# Side-chain requirements of a minibinder against dihydrofolate reductase

The site considered here, on a bacterial dihydrofolate reductase, mixes nonpolar side chains and glycine-rich loops with several arginines. A binder must cover the nonpolar surface while accommodating those charges and the exposed backbone. A script proposes mutations to a 64-residue minibinder, and each variant is compared with the template, the best design up to that point. All structures and outcomes are computed predictions of the interface, not measurements.

Target sequence: MNAIVSVTPSWGIGRDGALLVRNRADMRRFVELTMGGTVIMGRKTLQSFPGGPLRGRRNVVLTRGTGGLPEGVEVASGIEEALGLVADTTPDEVWLIGGQSVYQELLPWCERAYVTMNYVEAEADAWFPRLDDLPGWRIESREEGGVTAGGVPFEYLTYRQLEPRGLEGHD

Starting binder: EDFSYFSAWVFSHLLAAARAMMNGKDDSPESQEDIEILAELFGMDREELKRVLEKAAKEMMARQ

Predicted structure:
């Protein structure tokens, strides 16, 4: 299972529901990486999609609430149910796409985190876990991404978890 | 509570595309790039996406 996220150097992902950085190249990369796979998200993330679930991908929503979700999604009420839904899926084709609580709850099962680092300072009220401070995580690769239209330099960082929890059907 | 960077990122791009359409500037290279990416992201054709963007623009105007 992978996480995919775009952050600033503070590992911030958003403020007041607003984007910290507009990055078209990163949006294209997101589409390329996730297409044909499975995406796991929170209820608010899905509800923010004006077009409904992401087509061409299996949509899994991790939420404790019931009802009010569109057709074409699978619902998991907890971590165990979410892992059960993807147990027979190739782990490398499963993507956490947010939000903050989904990243935090499922990070132990991630083999990799695909992190876009946008080099600009911005205040945030939501974060991705600071992988550089976690002893079980290491940078596997670093690739220069370019500069956004707004003049923000960015890189693609791939982090690897040394001992991820397995996606097993035992539970 | 479960707001994510991805939702904010998608919404920001939708808002920019909707504003360009409202201003009659949706034929710029930047606006066409945003429309193309969003169409690919949601798996919509351009007609379907334009309707989504028109709805978003209407909601923005209703908040004035």
């Amino acid at each position: 299972m992978n996480a995919i996220v775009s952050v600033t150097p503070s590992w911030g992902i958003g403020r007041d529901g607003a984007l910290l950085v507009r990055n078209r190249a990163d949006m294209r990369r997101f589409v390329e990486l996730t297409m044909g796979g499975t995406v796991i998200m929170g209820r608010k993330t899905l509800q923010s999609f004006p077009g409904g679930p992401l087509r061409g991908r299996r949509n899994v929503v991790l939420t404790r609430g019931t009802g009010g979700l569109p057709e074409g999604v699978e619902v998991a009420s907890g971590i165990e149910e979410a892992l059960g839904l993807v147990a027979d899926t190739t782990p490398d084709e499963v993507w956490l796409i947010g939000g903050q609580s989904v990243y935090q709850e499922l990070l132990p099962w991630c083999e990799r985190a695909y992190v876009t680092m946008n080099y600009v300072e911005a205040e945030a009220d939501a974060w991705f876990p600071r992988l550089d401070d976690l002893p079980g995580w290491r940078i596997e690769s670093r690739e220069e991404g370019g500069v956004t239209a707004g003049g923000v330099p960015f890189e693609y960082l791939t982090y690897r978890q040394l001992e991820p929890r397995g996606l097993e059907g035992h539970d | 509570e479960d707001f994510s960077y991805f939702s904010a990122w998608v919404f920001s791009h939708l808002l920019a595309a909707a504003r360009a359409m409202m201003n009659g500037k949706d034929d710029s290279p930047e606006s066409q790039e945003d429309i193309e990416i969003l169409a690919e992201l949601f798996g919509m054709d351009r007609e379907e996406l334009k309707r989504v963007l028109e709805k978003a623009a209407k909601e923005m105007m209703a908040r004035q």

In the starting model, the binder's N-terminal loop and helix 1 lie against target residues including I13, L19 and F30. Helix 2 runs past target R24, M27, R28 and L54, and the following loop and helix 3 meet target P50, G51 and R55.

## 1. I37V

Taken on its own, I37V appears to leave predicted binding unchanged. In helix 2, the isoleucine contacts target R24, M27 and R28. Valine, one carbon smaller, keeps M27 and R28 but no longer reaches R24, and a backbone hydrogen bond from binder G43 to target R55 also disappears. Neither contact seems essential, and the starting design remains the template.

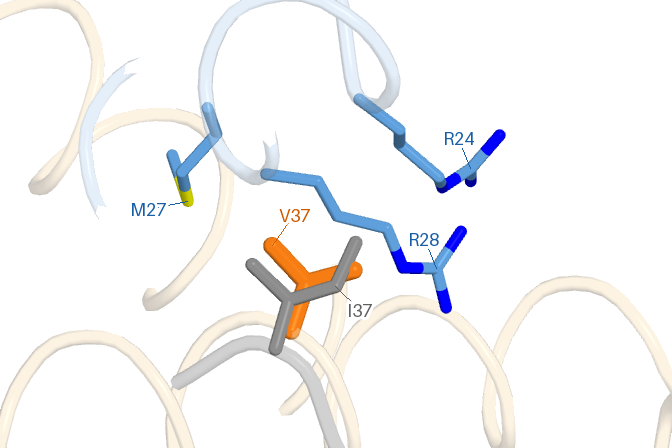
I37V beside target R24, M27 and R28, with the old side chain gray, the new one orange and target residues blue. In every panel, a dashed line is a polar contact in that particular model; only those that persist from model to model count as bonds in the text.

## 2. Y5P and L41I

For the binder carrying Y5P and L41I, predicted association is on par with the template. At the start of helix 1, tyrosine hydrogen-bonds to target S6 and touches I13 and L19, whereas proline sits against I13 and Y103. In helix 2, isoleucine keeps the leucine's contacts with target M27 and V31 but loses F30 and L54. The mutations could be individually neutral or could offset each other, and the pair is not adopted.

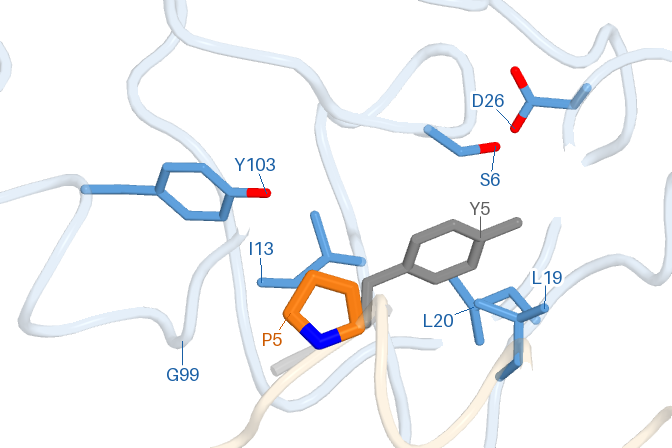
Y5P with target S6, I13, L19, D26 and Y103 among the surrounding residues.

## 3. Y5P and F6V

The variant combining Y5P and F6V shows a predicted gain in affinity. Proline again meets target I13 and Y103. Next to it, valine retains the phenylalanine's contacts with target F30 and F49 while giving up L54 and I97, and binder F3 gains target I13 and G14.

Proline is well tolerated in a helix's first turn, and two smaller side chains may let this end of the binder settle differently. Neither mutation is isolated, so the credit belongs to the pair, which enters the template.

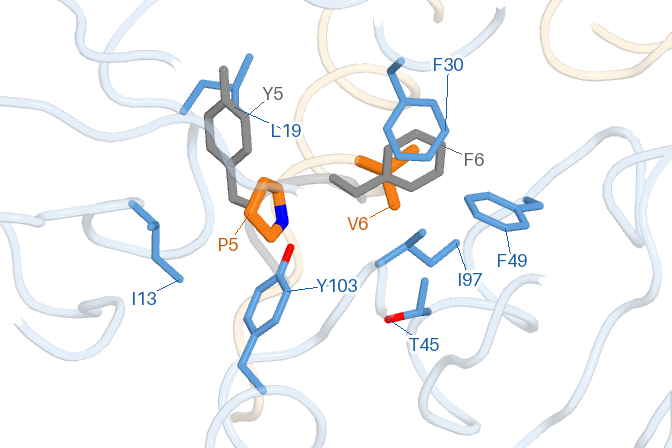
Y5P and F6V among target residues including I13, F30, F49, I97 and Y103.

## 4. D2Q and E40V

With D2Q and E40V, the predicted outlook for binding is strongly negative. In the N-terminal loop, aspartate hydrogen-bonds to target S101 and to the backbone of Q100 and S101, while glutamine merely touches S101. Position 40 in helix 2 only grazes target V31, M35 and R57 with either side chain.

The lost hydrogen bonds may matter, but valine also removes a negative charge near an arginine and is a poorer helix former. The cause stays unresolved, and the template is kept.

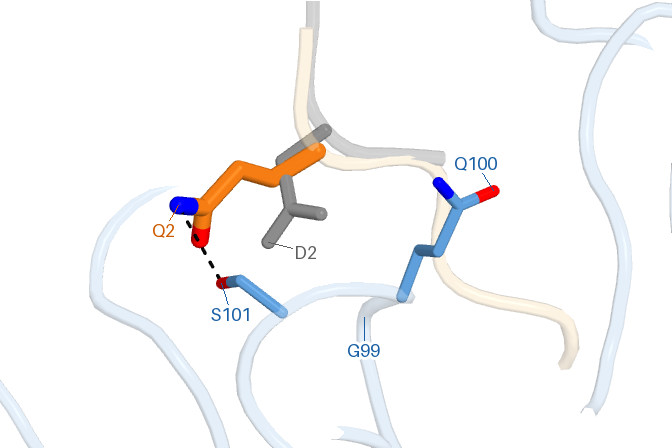
D2Q next to target G99, Q100 and S101.

## 5. F42N

By itself, F42N is predicted to disfavor binding. The phenylalanine at the end of helix 2 rests against target F49, G51 and L54, whereas asparagine reaches only P50. A small polar amide is probably a poor substitute for an aromatic ring on this nonpolar patch, and F42 stays.

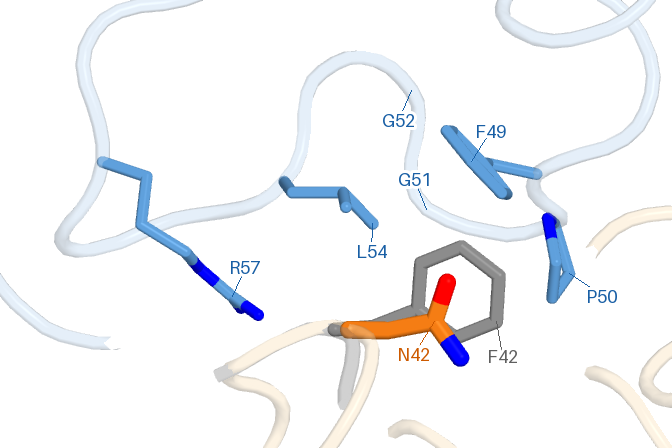
F42N with target F49, P50, G51, G52, L54 and R57.

## 6. L41I

For the binder carrying L41I alone, modelled association is weaker than the template's. Leucine spans target M27, F30, V31 and L54. Isoleucine keeps only V31, although the backbone hydrogen bond to target R57 survives. Because the two are isomers, the likely cause is shape: branching next to the backbone shortens the reach toward F30 and L54. The same contacts vanish in variant 2, where Y5P or the different template may mask the cost. Leucine is retained.

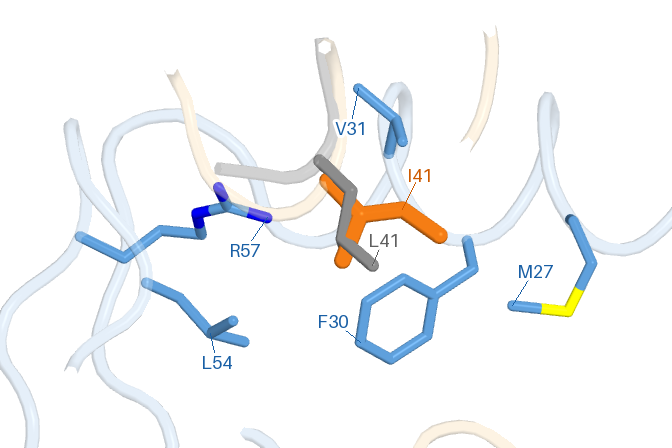
L41I with target M27, F30, V31, L54 and R57.

## 7. F3D, F42I and M44I

The variant with F3D, F42I and M44I shows a large loss in computed affinity. In the N-terminal loop, F3 covers target I13, G14, G17, A18, L19 and A126. Aspartate keeps only I13 and A126, loses a backbone hydrogen bond to target Q100, and brings its charge close to target D125.

Isoleucine at 42 trades target F49, G51 and L54 for P50 and a backbone hydrogen bond to R55, and isoleucine at 44 loses target G51. Charge repulsion and reduced nonpolar coverage are both plausible causes, and none of the mutations is kept.

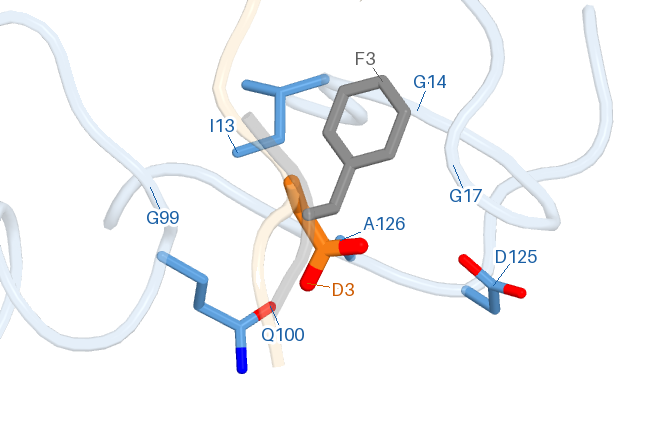
F3D among target residues including I13, G14, G17, D125 and A126.

## 8. E1D

For E1D, the predicted outlook is neutral. The N-terminal glutamate has no persistent partner, while aspartate forms a salt bridge with target K44. An ion pair at a mobile chain end may gain little over the hydration it replaces. The template is unchanged.

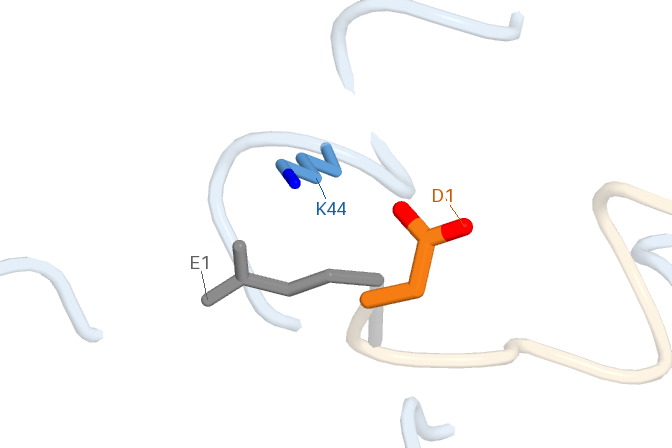
E1D beside target K44.

## 9. M44D

Taken alone, M44D is predicted to weaken binding greatly. In the loop after helix 2, methionine lies against target G51 and R55. Aspartate forms a salt bridge with R55 but loses G51. Meanwhile binder E48 loses its own salt bridge to R55, and the backbone of binder L41 switches its hydrogen bond from target R57 to R55. The new ion pair thus seems to displace an existing one while sacrificing nonpolar contact, and M44 stays.

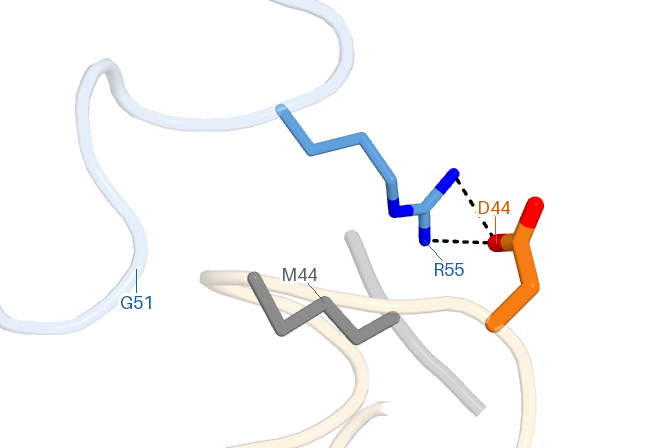
M44D with target G51 and R55.

## 10. M44H

For the binder carrying M44H, predicted association falls far below the template's. Histidine only brushes target G51 and lacks the methionine's contact with R55. The salt bridge from binder E48 to target R55 again disappears. Since an acid and a polar ring both fare badly, the flexible nonpolar methionine may fit this loop and help position the arginine. It is retained.

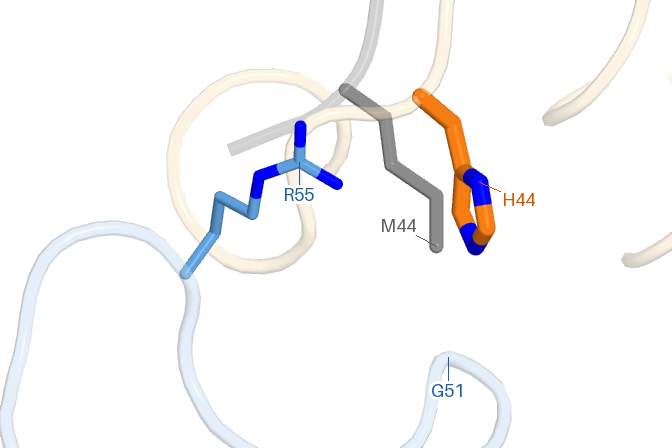
M44H with target G51 and R55.

## 11. S7F and I37Y

The variant with S7F and I37Y shows a large predicted loss in affinity. In the template, S7 in helix 1 hydrogen-bonds to target S48, and I37 contacts target R24, M27 and R28. The mutant cannot be placed reliably on the target, so no new contacts can be interpreted. Crowding by either aromatic ring is possible but unproven, and both mutations are discarded.

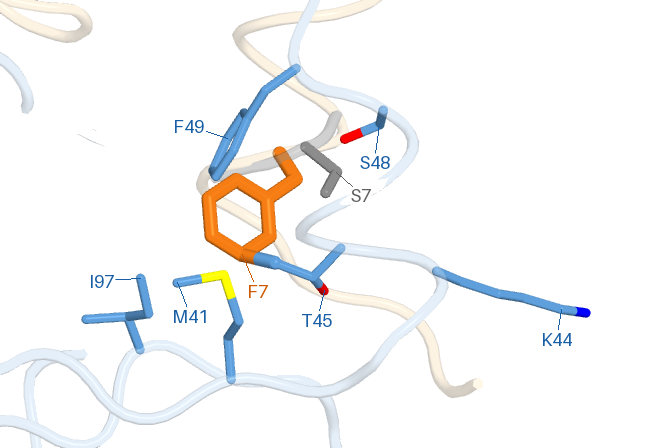
S7F with target M41, K44, T45, S48, F49 and I97.

## 12. P5F

For P5F, the predicted outlook is positive. Proline touches target I13 and Y103, whereas phenylalanine reaches the strand residues I4, V5 and S6 as well as target F30. Binder W9 also gains contact with target R24 and a hydrogen bond to the backbone of N23.

The ring probably fills nonpolar space that proline leaves open. It differs from the original tyrosine only by a hydroxyl, but position 6 has since changed, so the two are not directly compared. P5F joins the template.

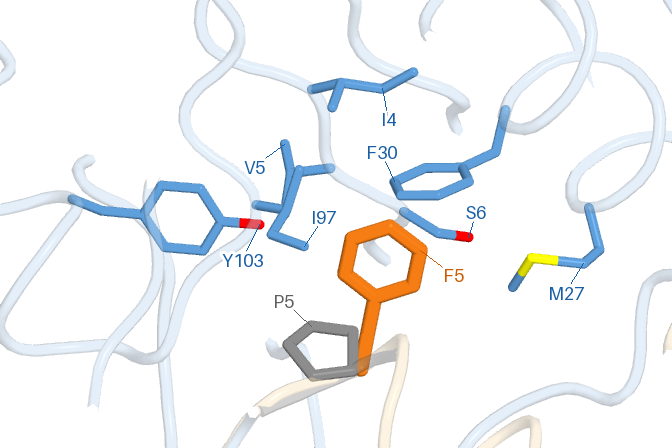
P5F among target residues including I4, V5, S6, F30 and Y103.

## 13. S7G, A8L and H13A

Taken together, S7G, A8L and H13A are predicted to favor binding. All lie in helix 1. Leucine extends the alanine's contacts with target A18 and L19 to I13 and G17. Glycine gives up the hydrogen bond to target S48, and alanine largely withdraws from the histidine's partners, target R22 and R24. Nearby, binder F3 leaves target I13 and G14 and gains S48.

The added nonpolar coverage at position 8 is an attractive explanation, but the smaller side chains may also ease the fit. All three are carried forward with shared credit.

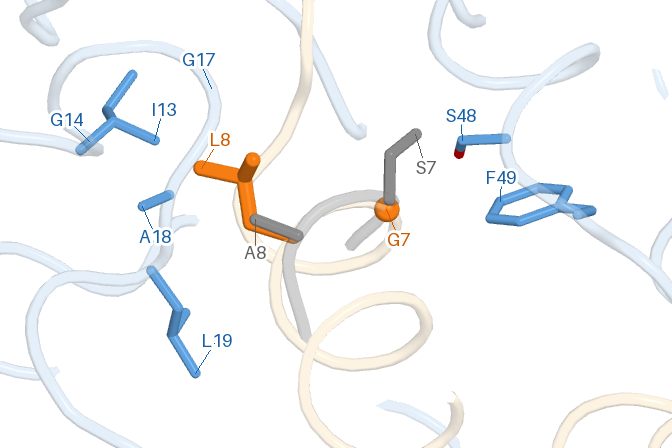
A8L and S7G with target I13, G14, G17, A18, L19, S48 and F49.

## 14. E1S and W9F

For the binder carrying E1S and W9F, modelled association matches the template's. Position 1 remains at the margin, near target A126. In helix 1, phenylalanine preserves the tryptophan's contacts with target L19, R22, R24 and M27 but cannot donate its hydrogen bond to the N23 backbone. Aromatic coverage may matter more here than that bond. The pair is not adopted.

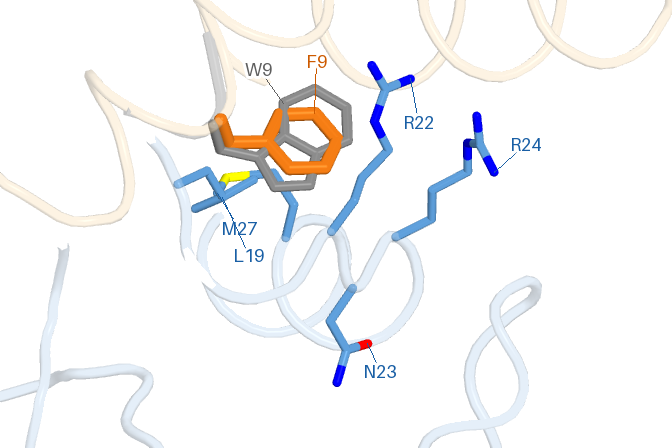
W9F with target L19, R22, N23, R24 and M27.

## 15. W9F and L41I

The variant pairing W9F with L41I shows a loss in predicted affinity. Phenylalanine behaves as in variant 14, while isoleucine again falls short of target F30 and L54. Because L41I is unfavorable alone in variant 6, it is the likelier cause, although W9F may contribute. The template stands.

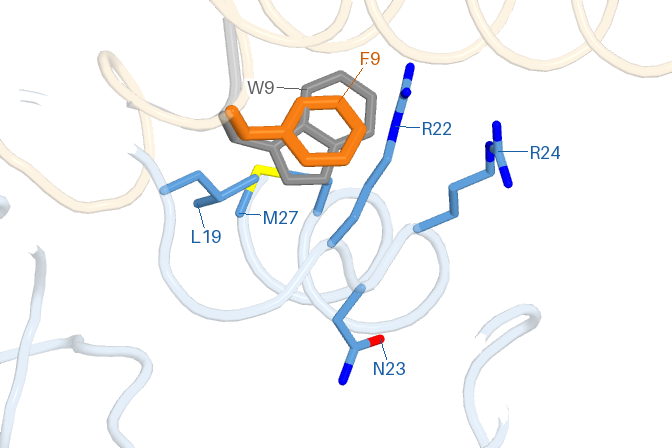
W9F in this variant, beside target L19, R22, N23, R24 and M27.

## 16. A16D

For A16D, the computed outlook is neutral. Alanine in helix 1 scarcely reaches target R22, and aspartate forms a salt bridge with it. Binder D34 already pairs with this arginine, which may explain why another acid adds little. A16 is kept.

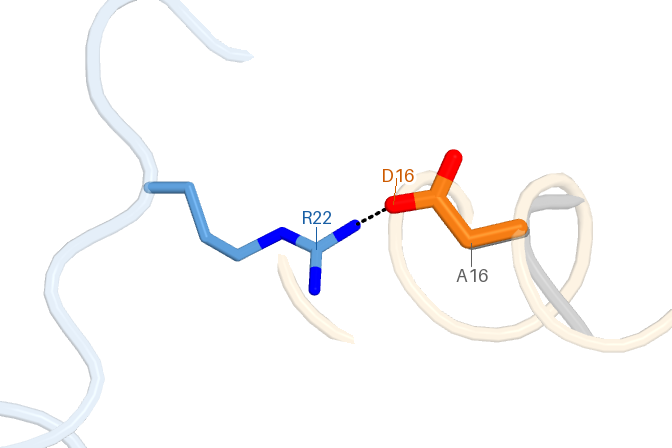
A16D beside target R22.

## 17. D2G

On its own, D2G appears neutral for predicted binding. Glycine loses the hydrogen bond to target S101 and makes only glancing contact with K44, T45 and G99. Binder E1 gains hydrogen bonds to the backbone of target R43 and K44, which may compensate. D2 stays, but it is dispensable in this template, a caution against blaming variant 4 solely on its loss.

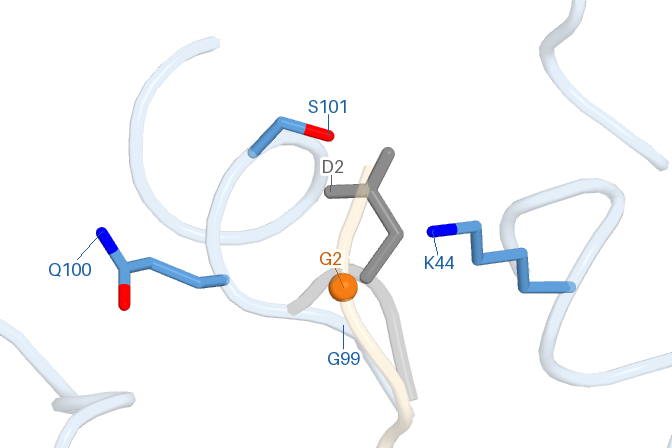
D2G with target K44, G99, Q100 and S101.

## 18. L8M and W9Q

For the binder carrying L8M and W9Q, predicted association is much weaker than the template's. Methionine keeps target G17, A18 and L19 and exchanges I13 for G14. Glutamine preserves the hydrogen bond to the target N23 backbone and adds one to D26, yet loses contact with R22 and R24.

Set against variant 14, this suggests that hydrogen bonds do not replace an aromatic face at position 9, though L8M may share the responsibility. Neither mutation is kept.

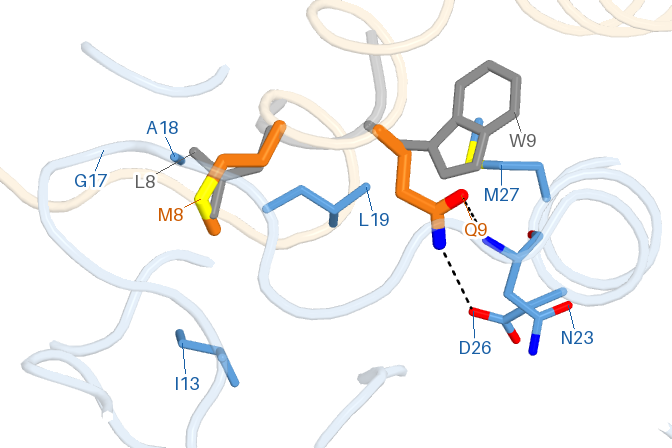
W9Q and L8M with target I13, G17, A18, L19, N23, D26 and M27.

## 19. F5M and W9F

The variant with F5M and W9F shows reduced affinity in the prediction. Methionine at 5 keeps only target S6, losing I4, V5, M27 and F30. Phenylalanine at 9 again preserves the side-chain contacts without the hydrogen bond. As W9F is tolerated in variant 14, the missing ring at position 5 is the more probable cause. The template is retained.

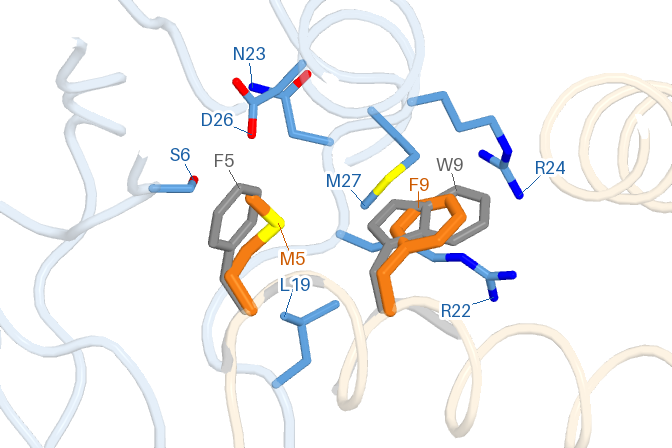
F5M and W9F with target S6, L19, R22, N23, R24, D26 and M27.

## What the target asks of a binder

The best design is variant 13, which differs from the start by Y5F, F6V, S7G, A8L and H13A. It is predicted to bind far better than the starting design, with a confidently modelled interface.

Final binder: EDFSFVGLWVFSALLAAARAMMNGKDDSPESQEDIEILAELFGMDREELKRVLEKAAKEMMARQ

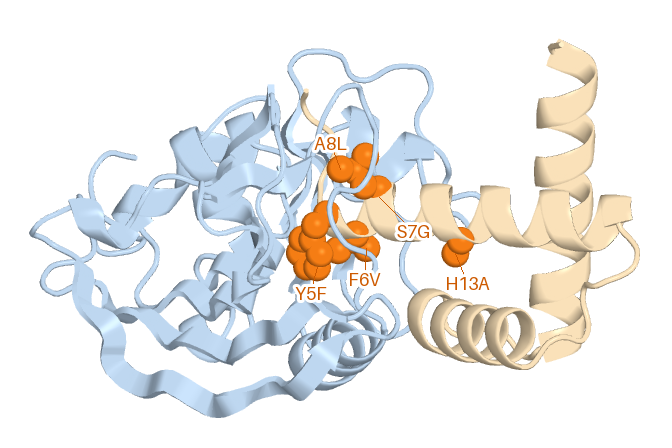
The final complex, with the target pale blue, the binder pale orange and side chains that differ from the start as orange spheres.

In helix 1, the predictions favor phenylalanine at position 5, reaching target I4, V5 and F30, and an aromatic ring at 9, against target L19, R22, R24 and M27. Valine at 6, leucine at 8 and small residues at 7 and 13 accompany them, although these are supported only in combination.

In helix 2 and the following loop, the predictions favor leucine at 41 for target F30 and L54, phenylalanine at 42 for target F49, G51 and L54, and methionine at 44 for target G51 and R55. Position 37 accepts isoleucine or valine. Binder acids at 33, 34, 36, 40 and 48 pair with the target's arginines, but new salt bridges from positions 1 and 16 bring no predicted gain.

The predictions argue against polar replacements at 42 and 44 and against isoleucine at 41. Less certainly, since the evidence comes from combined mutations, they discourage an acid at 3, methionine at 5, glutamine at 9, aromatic rings at both 7 and 37, and D2Q together with E40V. Overall, they favor well-shaped nonpolar side chains at this site over additional polar contacts.